Fitting a nanobody to an arginine-rich face of a Streptomycetaceae response regulator

This site poses a problem of mixed chemistry. Its helices carry several arginines and an aspartate, interspersed with hydrophobic side chains and bordered by loops. A binder has to cover the greasy patches without leaving nearby charges stranded. The target is a DNA-binding response regulator from Streptomycetaceae, possibly just one domain of it, and the binder is a nanobody.

Target sequence: MQSATLHRVPHEGAAAPPAPQPAVGLLAPEEQRLLLLLADGLPLDAIARRLCTSSRTLRRRIRVLCDRIGVRTPLQAAVWAARRGLI

Starting nanobody: QVQLVESGGGLVQPGGSLRLSCAASGFTFSKYVFNWYRQVPGQGLEWVTSIQPSGRTNYADSVKGRFTVSRDNPKSTVSLQMNSLKPEDTGVYYCMAVSGLPYSPDHWGQGTQVTVSS

In silico complex, binder last:
């Protein structure tokens, strides 16, 4: 049953296979947790404590995530993810 | 119509190099962030690298120092130079374009196979 909804990942070839399922694996589990905590309204210091990391490391991870999806703020990243069903 | 086409994949020995290309059409290339993702068979996607319209880049820790992403706005292409390749780099590499706008669709290519094997 699982394989019925996941399509084969395409290769260079004669046939144009379907695009990959974008929701699967697009965000790492840690990134999903981070965005869920942001969506719950937690401040960054509280998130860092819950994730057992420094505020500096957390801010760097947020910046990288925002950079790769083209947004400027963590709120925008959460909205981006929610619209795609990733959180 | 929007299209992203990856190319440049192939079979290479450990320690070798490959250069992937992603040709884009059907949208305003210069406004998009481009990502490379890769998929190992039987696993989900792994983010590899991003390049912003400004040229700012980010890399996953597993590829930092070995991979270099670049973009050529006049040619509407993104390239991924992969050096010092390892067997764990094996997978299908996808080019992905995103604008950051909440209602704009993301765009995905069809993928190109990279196999690193002795």
């Amino acid at each position: 049953m699982q394989s019925a909804t996941l399509h084969r990942v395409p290769h260079e070839g004669a046939a144009a296979p379907p695009a990959p399922q974008p929701a699967v694996g697009l965000l790492a589990p840690e990134e999903q947790r981070l965005l869920l905590l942001l969506a719950d309204g937690l401040p960054l210091d509280a998130i860092a404590r819950r994730l057992c990391t420094s505020s500096r490391t957390l801010r760097r991870r947020i910046r990288v995530l925002c950079d790769r999806i083209g947004v400027r703020t963590p709120l925008q990243a959460a909205v981006w993810a929610a619209r795609r069903g990733l959180i | 119509q929007v299209q992203l086409v990856e190319s440049g994949g192939g079979l290479v020995q450990p320690g070798g190099s490959l250069r992937l290309s992603c040709a884009a059409s059907g949208f305003t290339f210069s406004k998009y962030v481009f990502n490379w993702y890769r998929q190992v068979p039987g696993q989900g996607l792994e983010w590899v690298t991003s390049i912003q319209p400004s040229g700012r880049t980010n890399y996953a820790d597993s590829v930092k120092g070995r991979f270099t992403v670049s973009r050529d706005n006049p040619k509407s292409t993104v390239s991924l130079q992969m050096n010092s390749l390892k067997p764990e780099d094996t997978g299908v590499y996808y080019c992905m374009a995103v604008s950051g706008l909440p209602y704009s669709p993301d765009h995905w290519g069809q993928g190109t196979q990279v196999t690193v094997s002795s």

Numbering runs sequentially along each chain, without an antibody scheme. All structures and effects here come from computation, and none is measured.

At the start, the nanobody's CDR1, CDR2 and nearby framework gather around target Asp67 and Arg68, while CDR3 runs from Ile69 to Arg84. Every mutation is in the nanobody, and each mutant is built on and compared with the best design so far.

1. Problem: What does Q52N/Y103D do to the starting design? Solution: Predicted binding is improved, and both mutations are carried forward. In CDR2, the shorter Asn52 gives up glutamine's hydrogen bonds to target Asp67. In CDR3, Asp103 forms a salt bridge with target Arg83, where tyrosine only packed. The new charge pair is a plausible source of the gain, though neither mutation is tested alone.

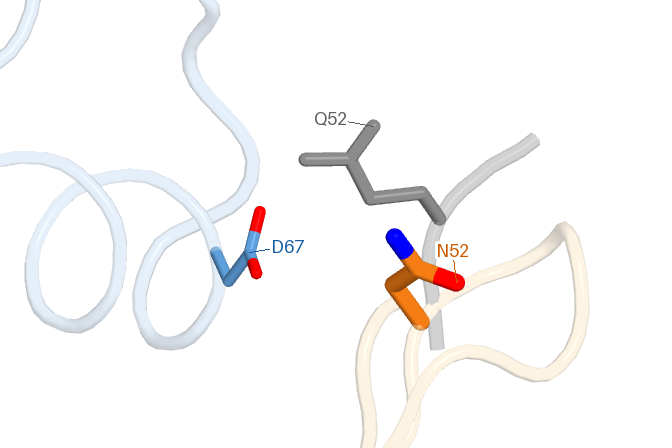
Q52N beside target Asp67, with old side chains in gray, new ones in orange and target residues in blue. Only one of the repeated predictions is pictured each time, with dashes for its possible hydrogen bonds; the text counts only contacts that most of the models share.

2. Problem: How does CDR3 respond to L101G/D103G? Solution: Predicted binding is reduced. Leu101 only grazes target Trp80 and Arg84, so there is little contact to lose there, but Gly103 cannot keep the salt bridge to Arg83. The pose also shifts, bringing nanobody Arg56 near the like-charged target Arg63.

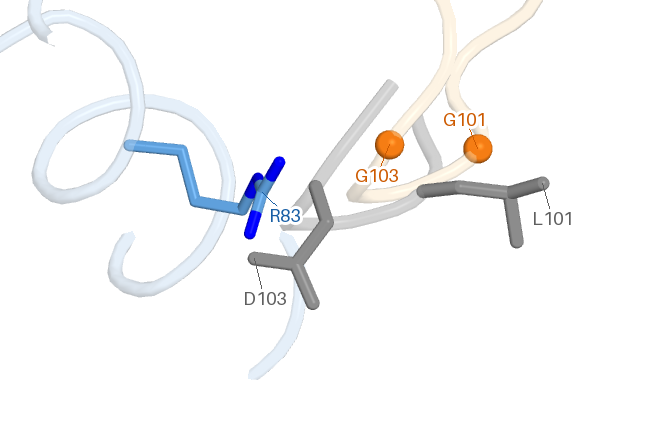
D103G and L101G, shown with target Arg83.

3. Problem: What comes of S50I/V98I/L101E? Solution: Predicted binding is greatly reduced, and the model cannot place the nanobody with confidence. Before mutation, Ser50 in CDR2 rests against target Arg68, and Val98 in CDR3 against Ile69 and Trp80. Larger side chains may crowd these spots, but the added charge at 101 could also contribute.

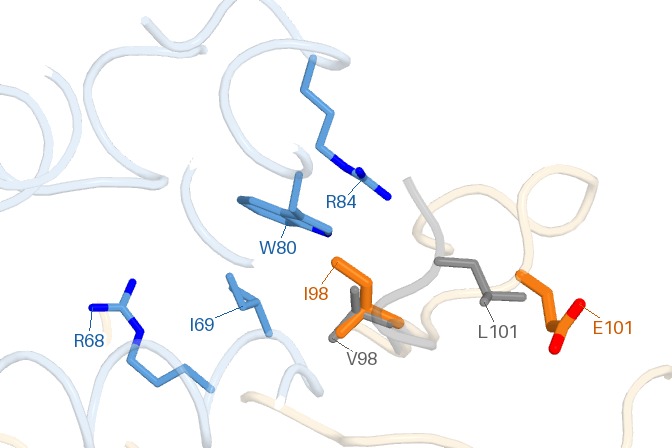
V98I and L101E overlaid on the earlier pose, with target Arg68, Ile69, Trp80 and Arg84.

4. Problem: What is the effect of L101M alone? Solution: Predicted binding is essentially unchanged, so leucine stays. Methionine brushes target Trp80 and Arg84 just as lightly, which suggests that neither hydrophobic side chain does much at the interface.

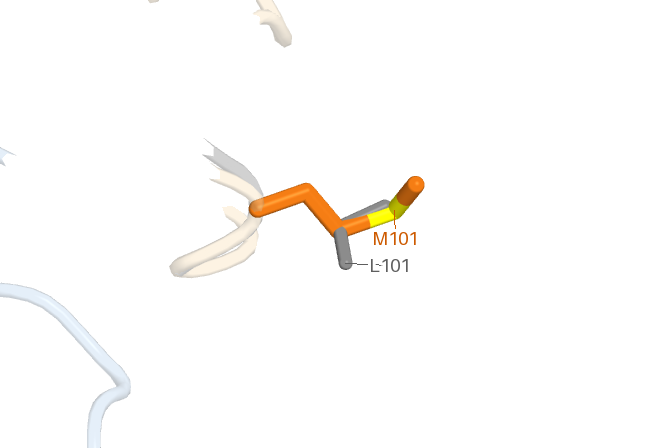
L101M, with the old nanobody overlaid on the new pose.

5. Problem: How does S99N, in CDR3, compare? Solution: It improves predicted binding and joins the best design so far. Both serine and asparagine make only marginal contact with target Ile69 and Gly70, so the contacts do not explain the gain.

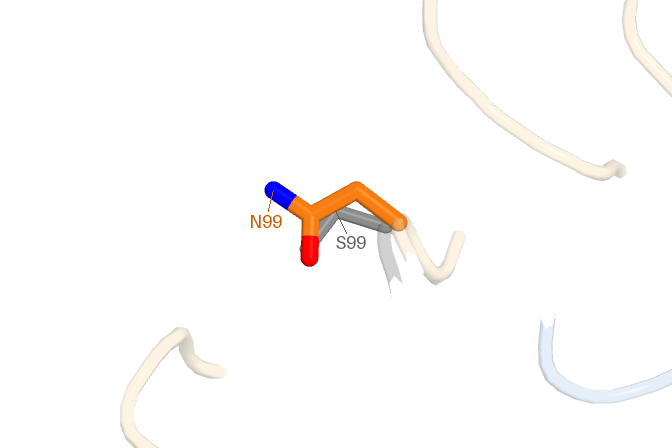
S99N, with no target residue close enough to draw.

6. Problem: What happens with V98P? Solution: Predicted binding is sharply reduced. Proline still touches target Ile69 but leaves Trp80, and nanobody Gly100 loses its backbone hydrogen bond to Ile69. New contacts, from nanobody Arg56 to target Arg63 and from Asn99 to Arg84, do not compensate. Proline restricts the backbone and may distort this stretch of CDR3.

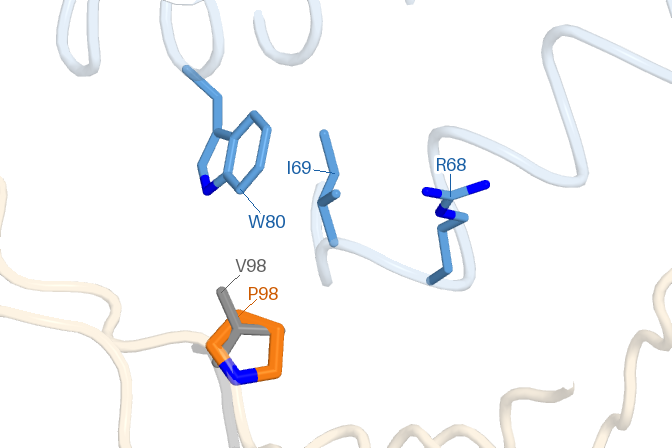
V98P among target Arg68, Ile69 and Trp80.

7. Problem: What do the aromatic side chains of R56Y/V98F bring? Solution: Predicted binding is much reduced, with no reliable pose to inspect. Tyrosine cannot reproduce the salt bridge from Arg56 in CDR2 to target Asp67, and phenylalanine may be too bulky for valine's place by Ile69. Either could be responsible.

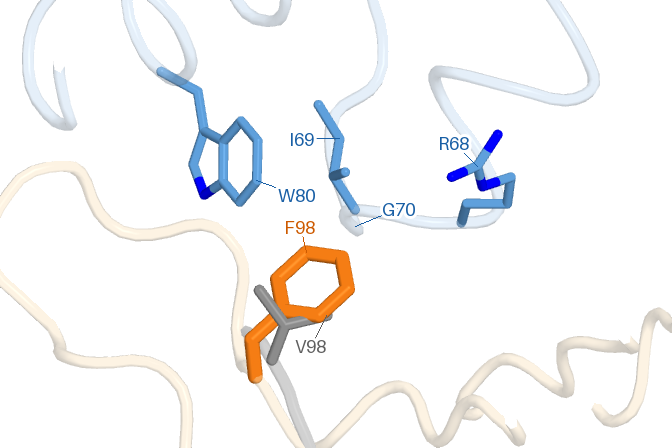
V98F overlaid on the earlier pose, with target Arg68, Ile69, Gly70 and Trp80.

8. Problem: How does N35P/G100K/L101G fare? Solution: This mutant greatly reduces predicted binding and leaves the placement uncertain. It alters residues that hold the target's backbone: Asn35 in CDR1 bonds to Arg68, and Gly100 to Ile69. Proline lacks asparagine's amide side chain, while lysine adds bulk and positive charge near an already basic surface.

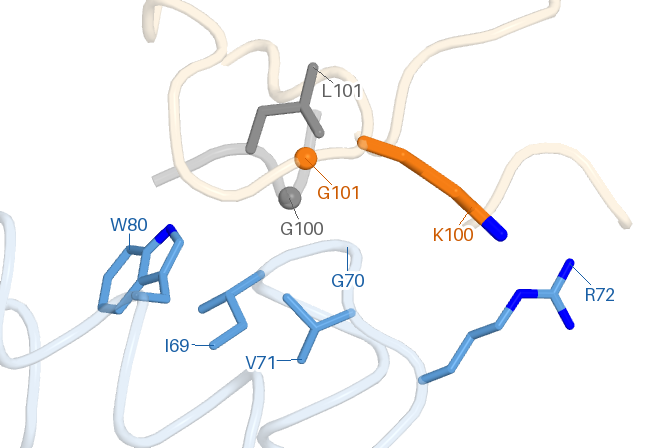
G100K and L101G with target Ile69, Gly70, Val71, Arg72 and Trp80.

9. Problem: What follows from N58F/N99Y/D106M? Solution: Predicted binding is strongly reduced, and no dependable complex emerges. Phenylalanine cannot make the hydrogen bond from Asn58 in CDR2 to target Asp67, nor methionine the salt bridge from Asp106 in CDR3 to Arg84. Losing these polar partners may matter, as may the larger ring at 99.

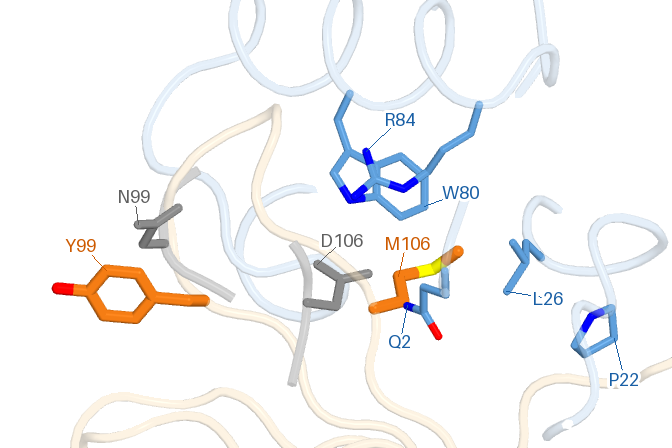
D106M and N99Y with target Gln2, Pro22, Leu26, Trp80 and Arg84.

10. Problem: Where does N35W/N99L/P105D leave the design? Solution: Its predicted binding is greatly reduced. Trp35 still bonds to the target's Arg68 backbone and now reaches Leu26, Leu99 gains a backbone bond to Arg84, and Asp105 makes no lasting contact. However, the pose moves. Framework Tyr37 loses the hydrogen bonds it has been making to target Leu26 and Arg68, and framework Trp47 leaves Val64. The large tryptophan may be displacing its neighbors.

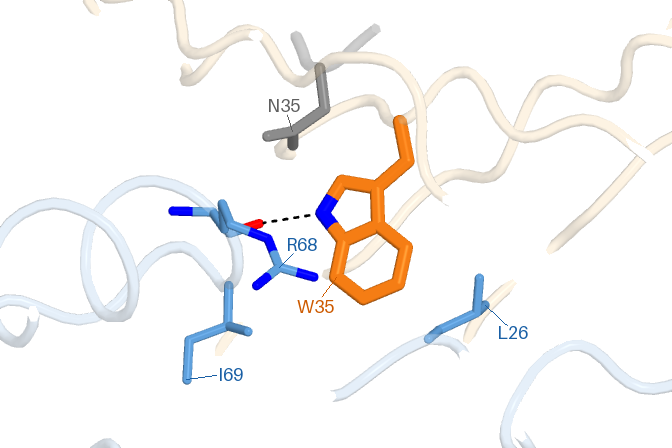
N35W next to target Leu26, Arg68 and Ile69.

11. Problem: What does R56G/D106W change? Solution: It reduces predicted binding. Trp106 lies against target Leu26, Trp80, Arg84 and Leu86, and nanobody Leu101 gains a backbone bond to Arg84. But the salt bridges from position 56 to target Asp67 and from 106 to Arg84 are gone, and nanobody Pro102 leaves Arg83. The extra hydrophobic contact apparently does not cover these losses.

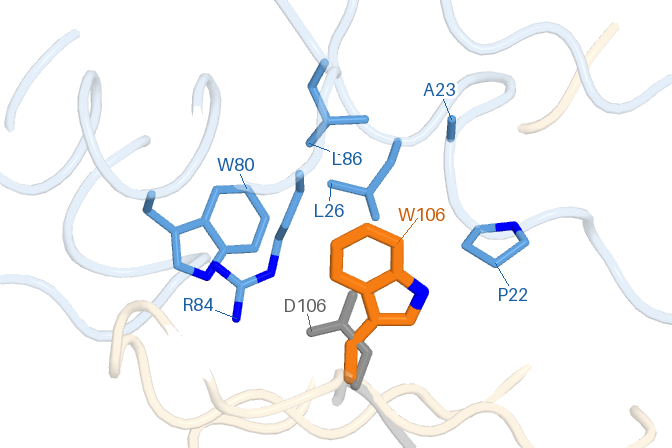
D106W amid target Pro22, Ala23, Leu26, Trp80, Arg84 and Leu86.

12. Problem: What is the net effect of N52I/N58D/S104G? Solution: Predicted binding is about unchanged, and the mutant is set aside. Ile52 settles against target Asp67. Asp58 gains a salt bridge to Arg63 but sits near the like-charged Asp67, and Gly104 keeps serine's backbone bond to Arg84. Nanobody Tyr37, Ser50 and Val98 lose contact with the target's Leu26 backbone, Arg68 and Trp80, respectively. Gains and losses may simply cancel.

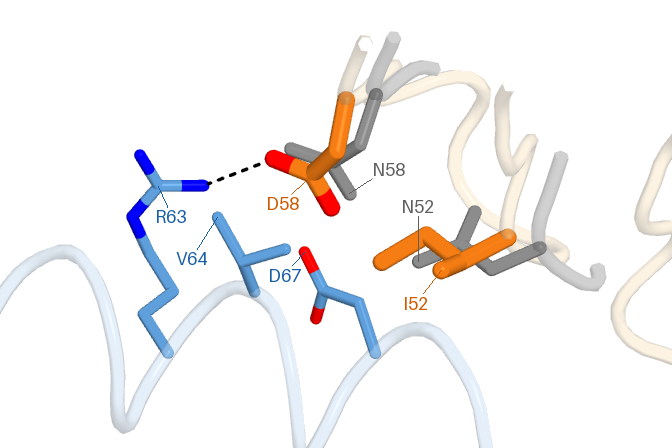
N58D and N52I with target Arg63, Val64 and Asp67.

13. Problem: How does the CDR3 mutant L101G/P102F/S104G perform? Solution: Predicted binding is improved, making this the best design so far. Where proline leaned on target Arg83, Phe102 covers Gln76, Val79 and Trp80, a largely hydrophobic patch suited to an aromatic ring. The backbones of Gly101 and Phe102 now bond to Arg84, while position 104 loses that bond and Val98 leaves Trp80. The glycines may help the loop seat the ring, but the credit belongs to the combination.

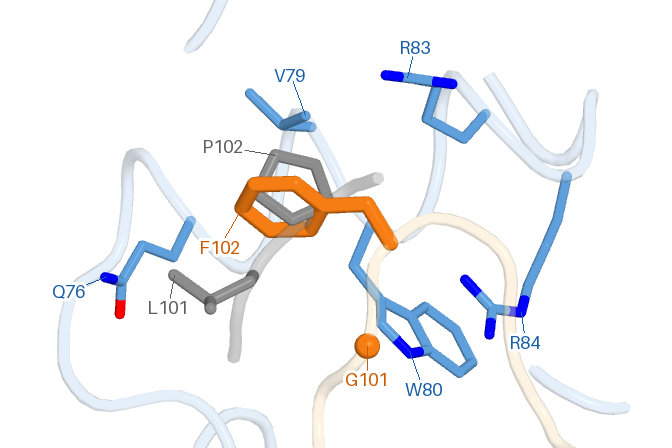
P102F and L101G against target Gln76, Val79, Trp80, Arg83 and Arg84.

14. Problem: What results from F102Y/D103R/G104S? Solution: Predicted binding is reduced by a wide margin. Tyr102 trades phenylalanine's patch for target Arg83, and Arg103 replaces the salt bridge with a glancing contact between like charges. Ser104 regains its backbone bond to Arg84, but positions 101 and 102 lose theirs.

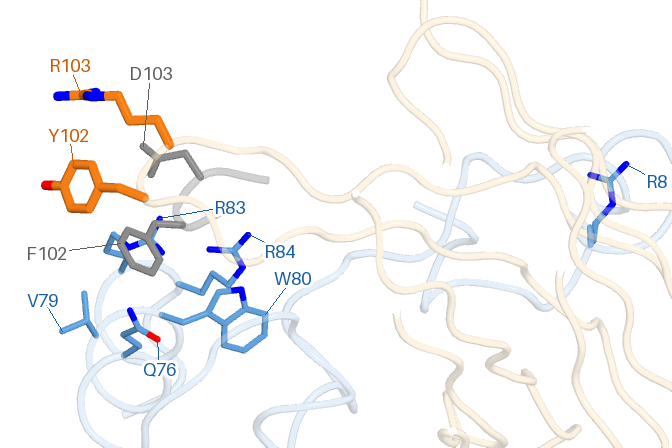
F102Y and D103R with target Arg8, Gln76, Val79, Trp80, Arg83 and Arg84.

15. Problem: What about F102W/D103E, which keeps an aromatic and an acid? Solution: Predicted binding is greatly reduced. Trp102 touches target Val79 and Arg83 but misses Gln76 and Trp80, and its backbone bond moves to Arg83. Glu103 forms no salt bridge, and Gly101 releases Arg84. Size and reach seem to matter here as well as chemical class.

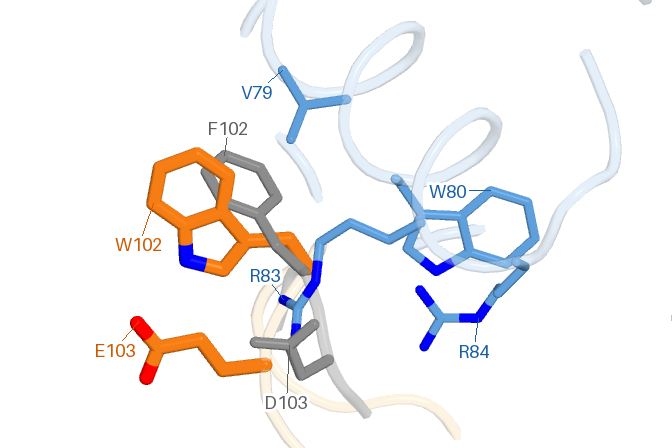
F102W and D103E, with the old nanobody overlaid on the new pose beside target Val79, Trp80, Arg83 and Arg84.

16. Problem: How much difference does S50G/G104A make? Solution: Predicted binding is sharply reduced. Gly50 loses serine's contact with target Arg68, and nanobody Tyr37 loses its bond to the Leu26 backbone. Ala104 gains a backbone bond to Arg84, and Phe102 adds contact with Arg83. Mutant 12 has the same losses without a net penalty, so they do not fully explain this drop.

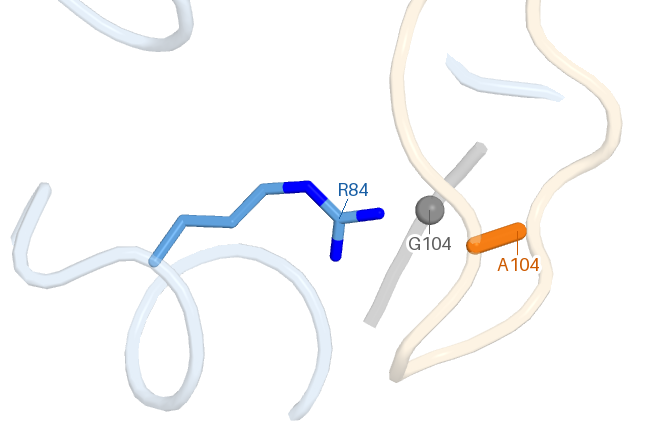
G104A by target Arg84, with the old nanobody overlaid on the new pose.

17. Problem: What does S50Q/G101D produce? Solution: Predicted binding is much reduced, and the model finds no convincing arrangement. Glutamine may overfill serine's space beside target Arg68, while aspartate may hinder the loop shape that lets Gly101 bond to Arg84. The two effects cannot be separated.

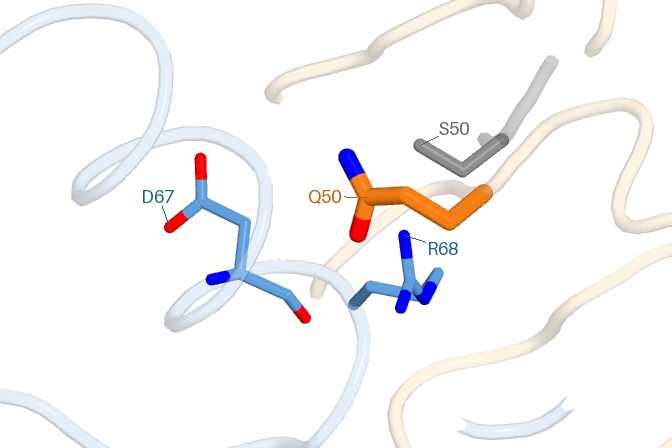
S50Q near target Asp67 and Arg68.

18. Problem: How does the interface take V33R/G100D/F102L? Solution: The pose shifts and predicted binding is strongly reduced. In CDR1, Val33 rests on target Arg68, whereas Arg33 lies on Gly70 near the like-charged Arg72. Asp100 loses the backbone bond to Ile69, although Gly101 gains one to Gly70. Leu102 still covers the hydrophobic patch, so the trouble may lie elsewhere. In the framework, Tyr37 loses its hydrogen bonds and Leu45 leaves target Gly25.

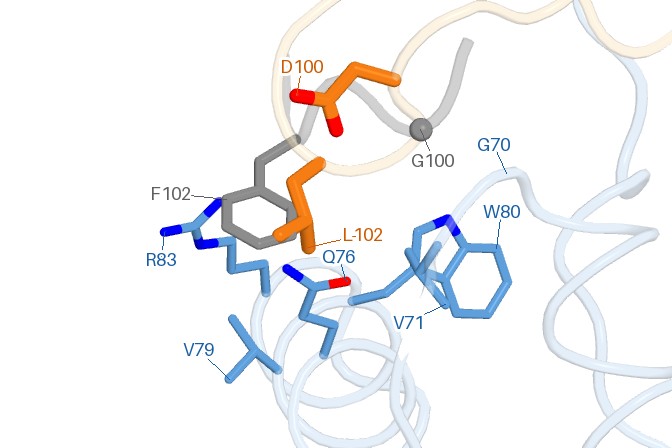
F102L and G100D, with the old nanobody overlaid on the new pose beside target Gly70, Val71, Gln76, Val79, Trp80 and Arg83.

19. Problem: What happens under V33L/R56F/G100N? Solution: Predicted binding is greatly reduced, without a trustworthy pose. The mutant enlarges the residue beside target Arg68, removes the charge that pairs with Asp67, and adds a side chain where glycine meets the Ile69 backbone. Any of these could contribute.

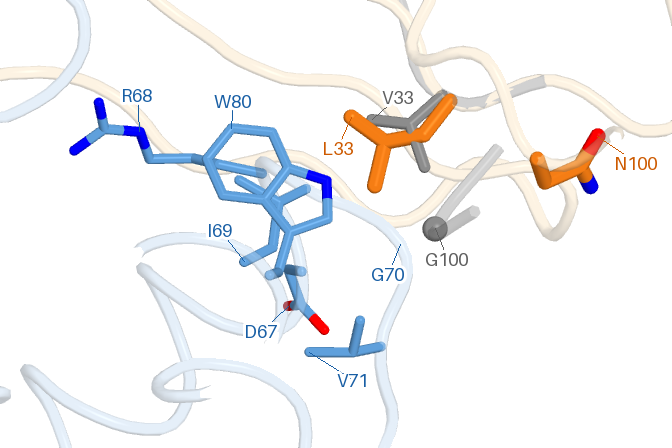
V33L and G100N overlaid on the earlier pose, with target Asp67, Arg68, Ile69, Gly70, Val71 and Trp80.

The best design overall is mutant 13, which carries Q52N/S99N/L101G/P102F/Y103D/S104G. Its predicted binding is greatly improved over the start, and its interface is modelled with confidence.

Final nanobody: QVQLVESGGGLVQPGGSLRLSCAASGFTFSKYVFNWYRQVPGQGLEWVTSINPSGRTNYADSVKGRFTVSRDNPKSTVSLQMNSLKPEDTGVYYCMAVNGGFDGPDHWGQGTQVTVSS

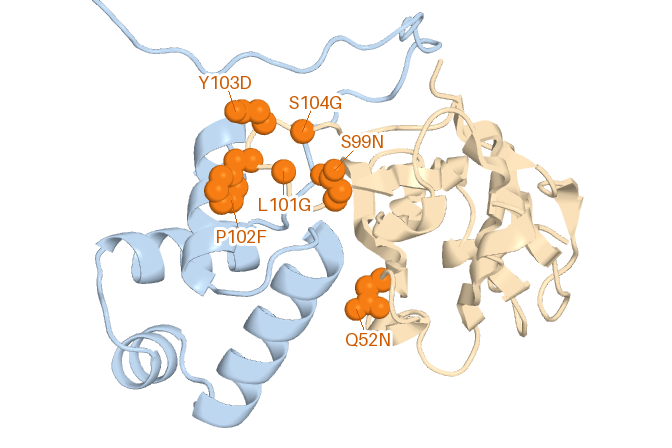
The final complex, with the target in pale blue, the nanobody in pale orange and the changed side chains as orange spheres.

So what does this target want? Around its Arg68 and Ile69, the predictions favor a close fit: compact Val33, Ser50 and Val98 on the nanobody, with hydrogen bonds from Asn35, Tyr37 and the Gly100 backbone. Framework Leu45, Tyr94 and Trp108 cover the target loop from Pro20 to Leu26, while Trp47 lies on Val64 and Arg68.

The predictions also favor matched polar partners: Arg56 and Asn58 for target Asp67, Asp103 for Arg83, and Asp106 for Arg84. In CDR3 they prefer asparagine at 99 and a phenylalanine at 102 that covers target Val79 and Trp80, accompanied by glycines at 101 and 104.

They disfavor proline at 98, extra bulk around target Arg68 and Ile69, larger rings at 102, new positive charges facing the target's arginines, and trading salt bridges for hydrophobic contact. Only the proline warning rests on a single mutation. The others are inferred from mutations made together.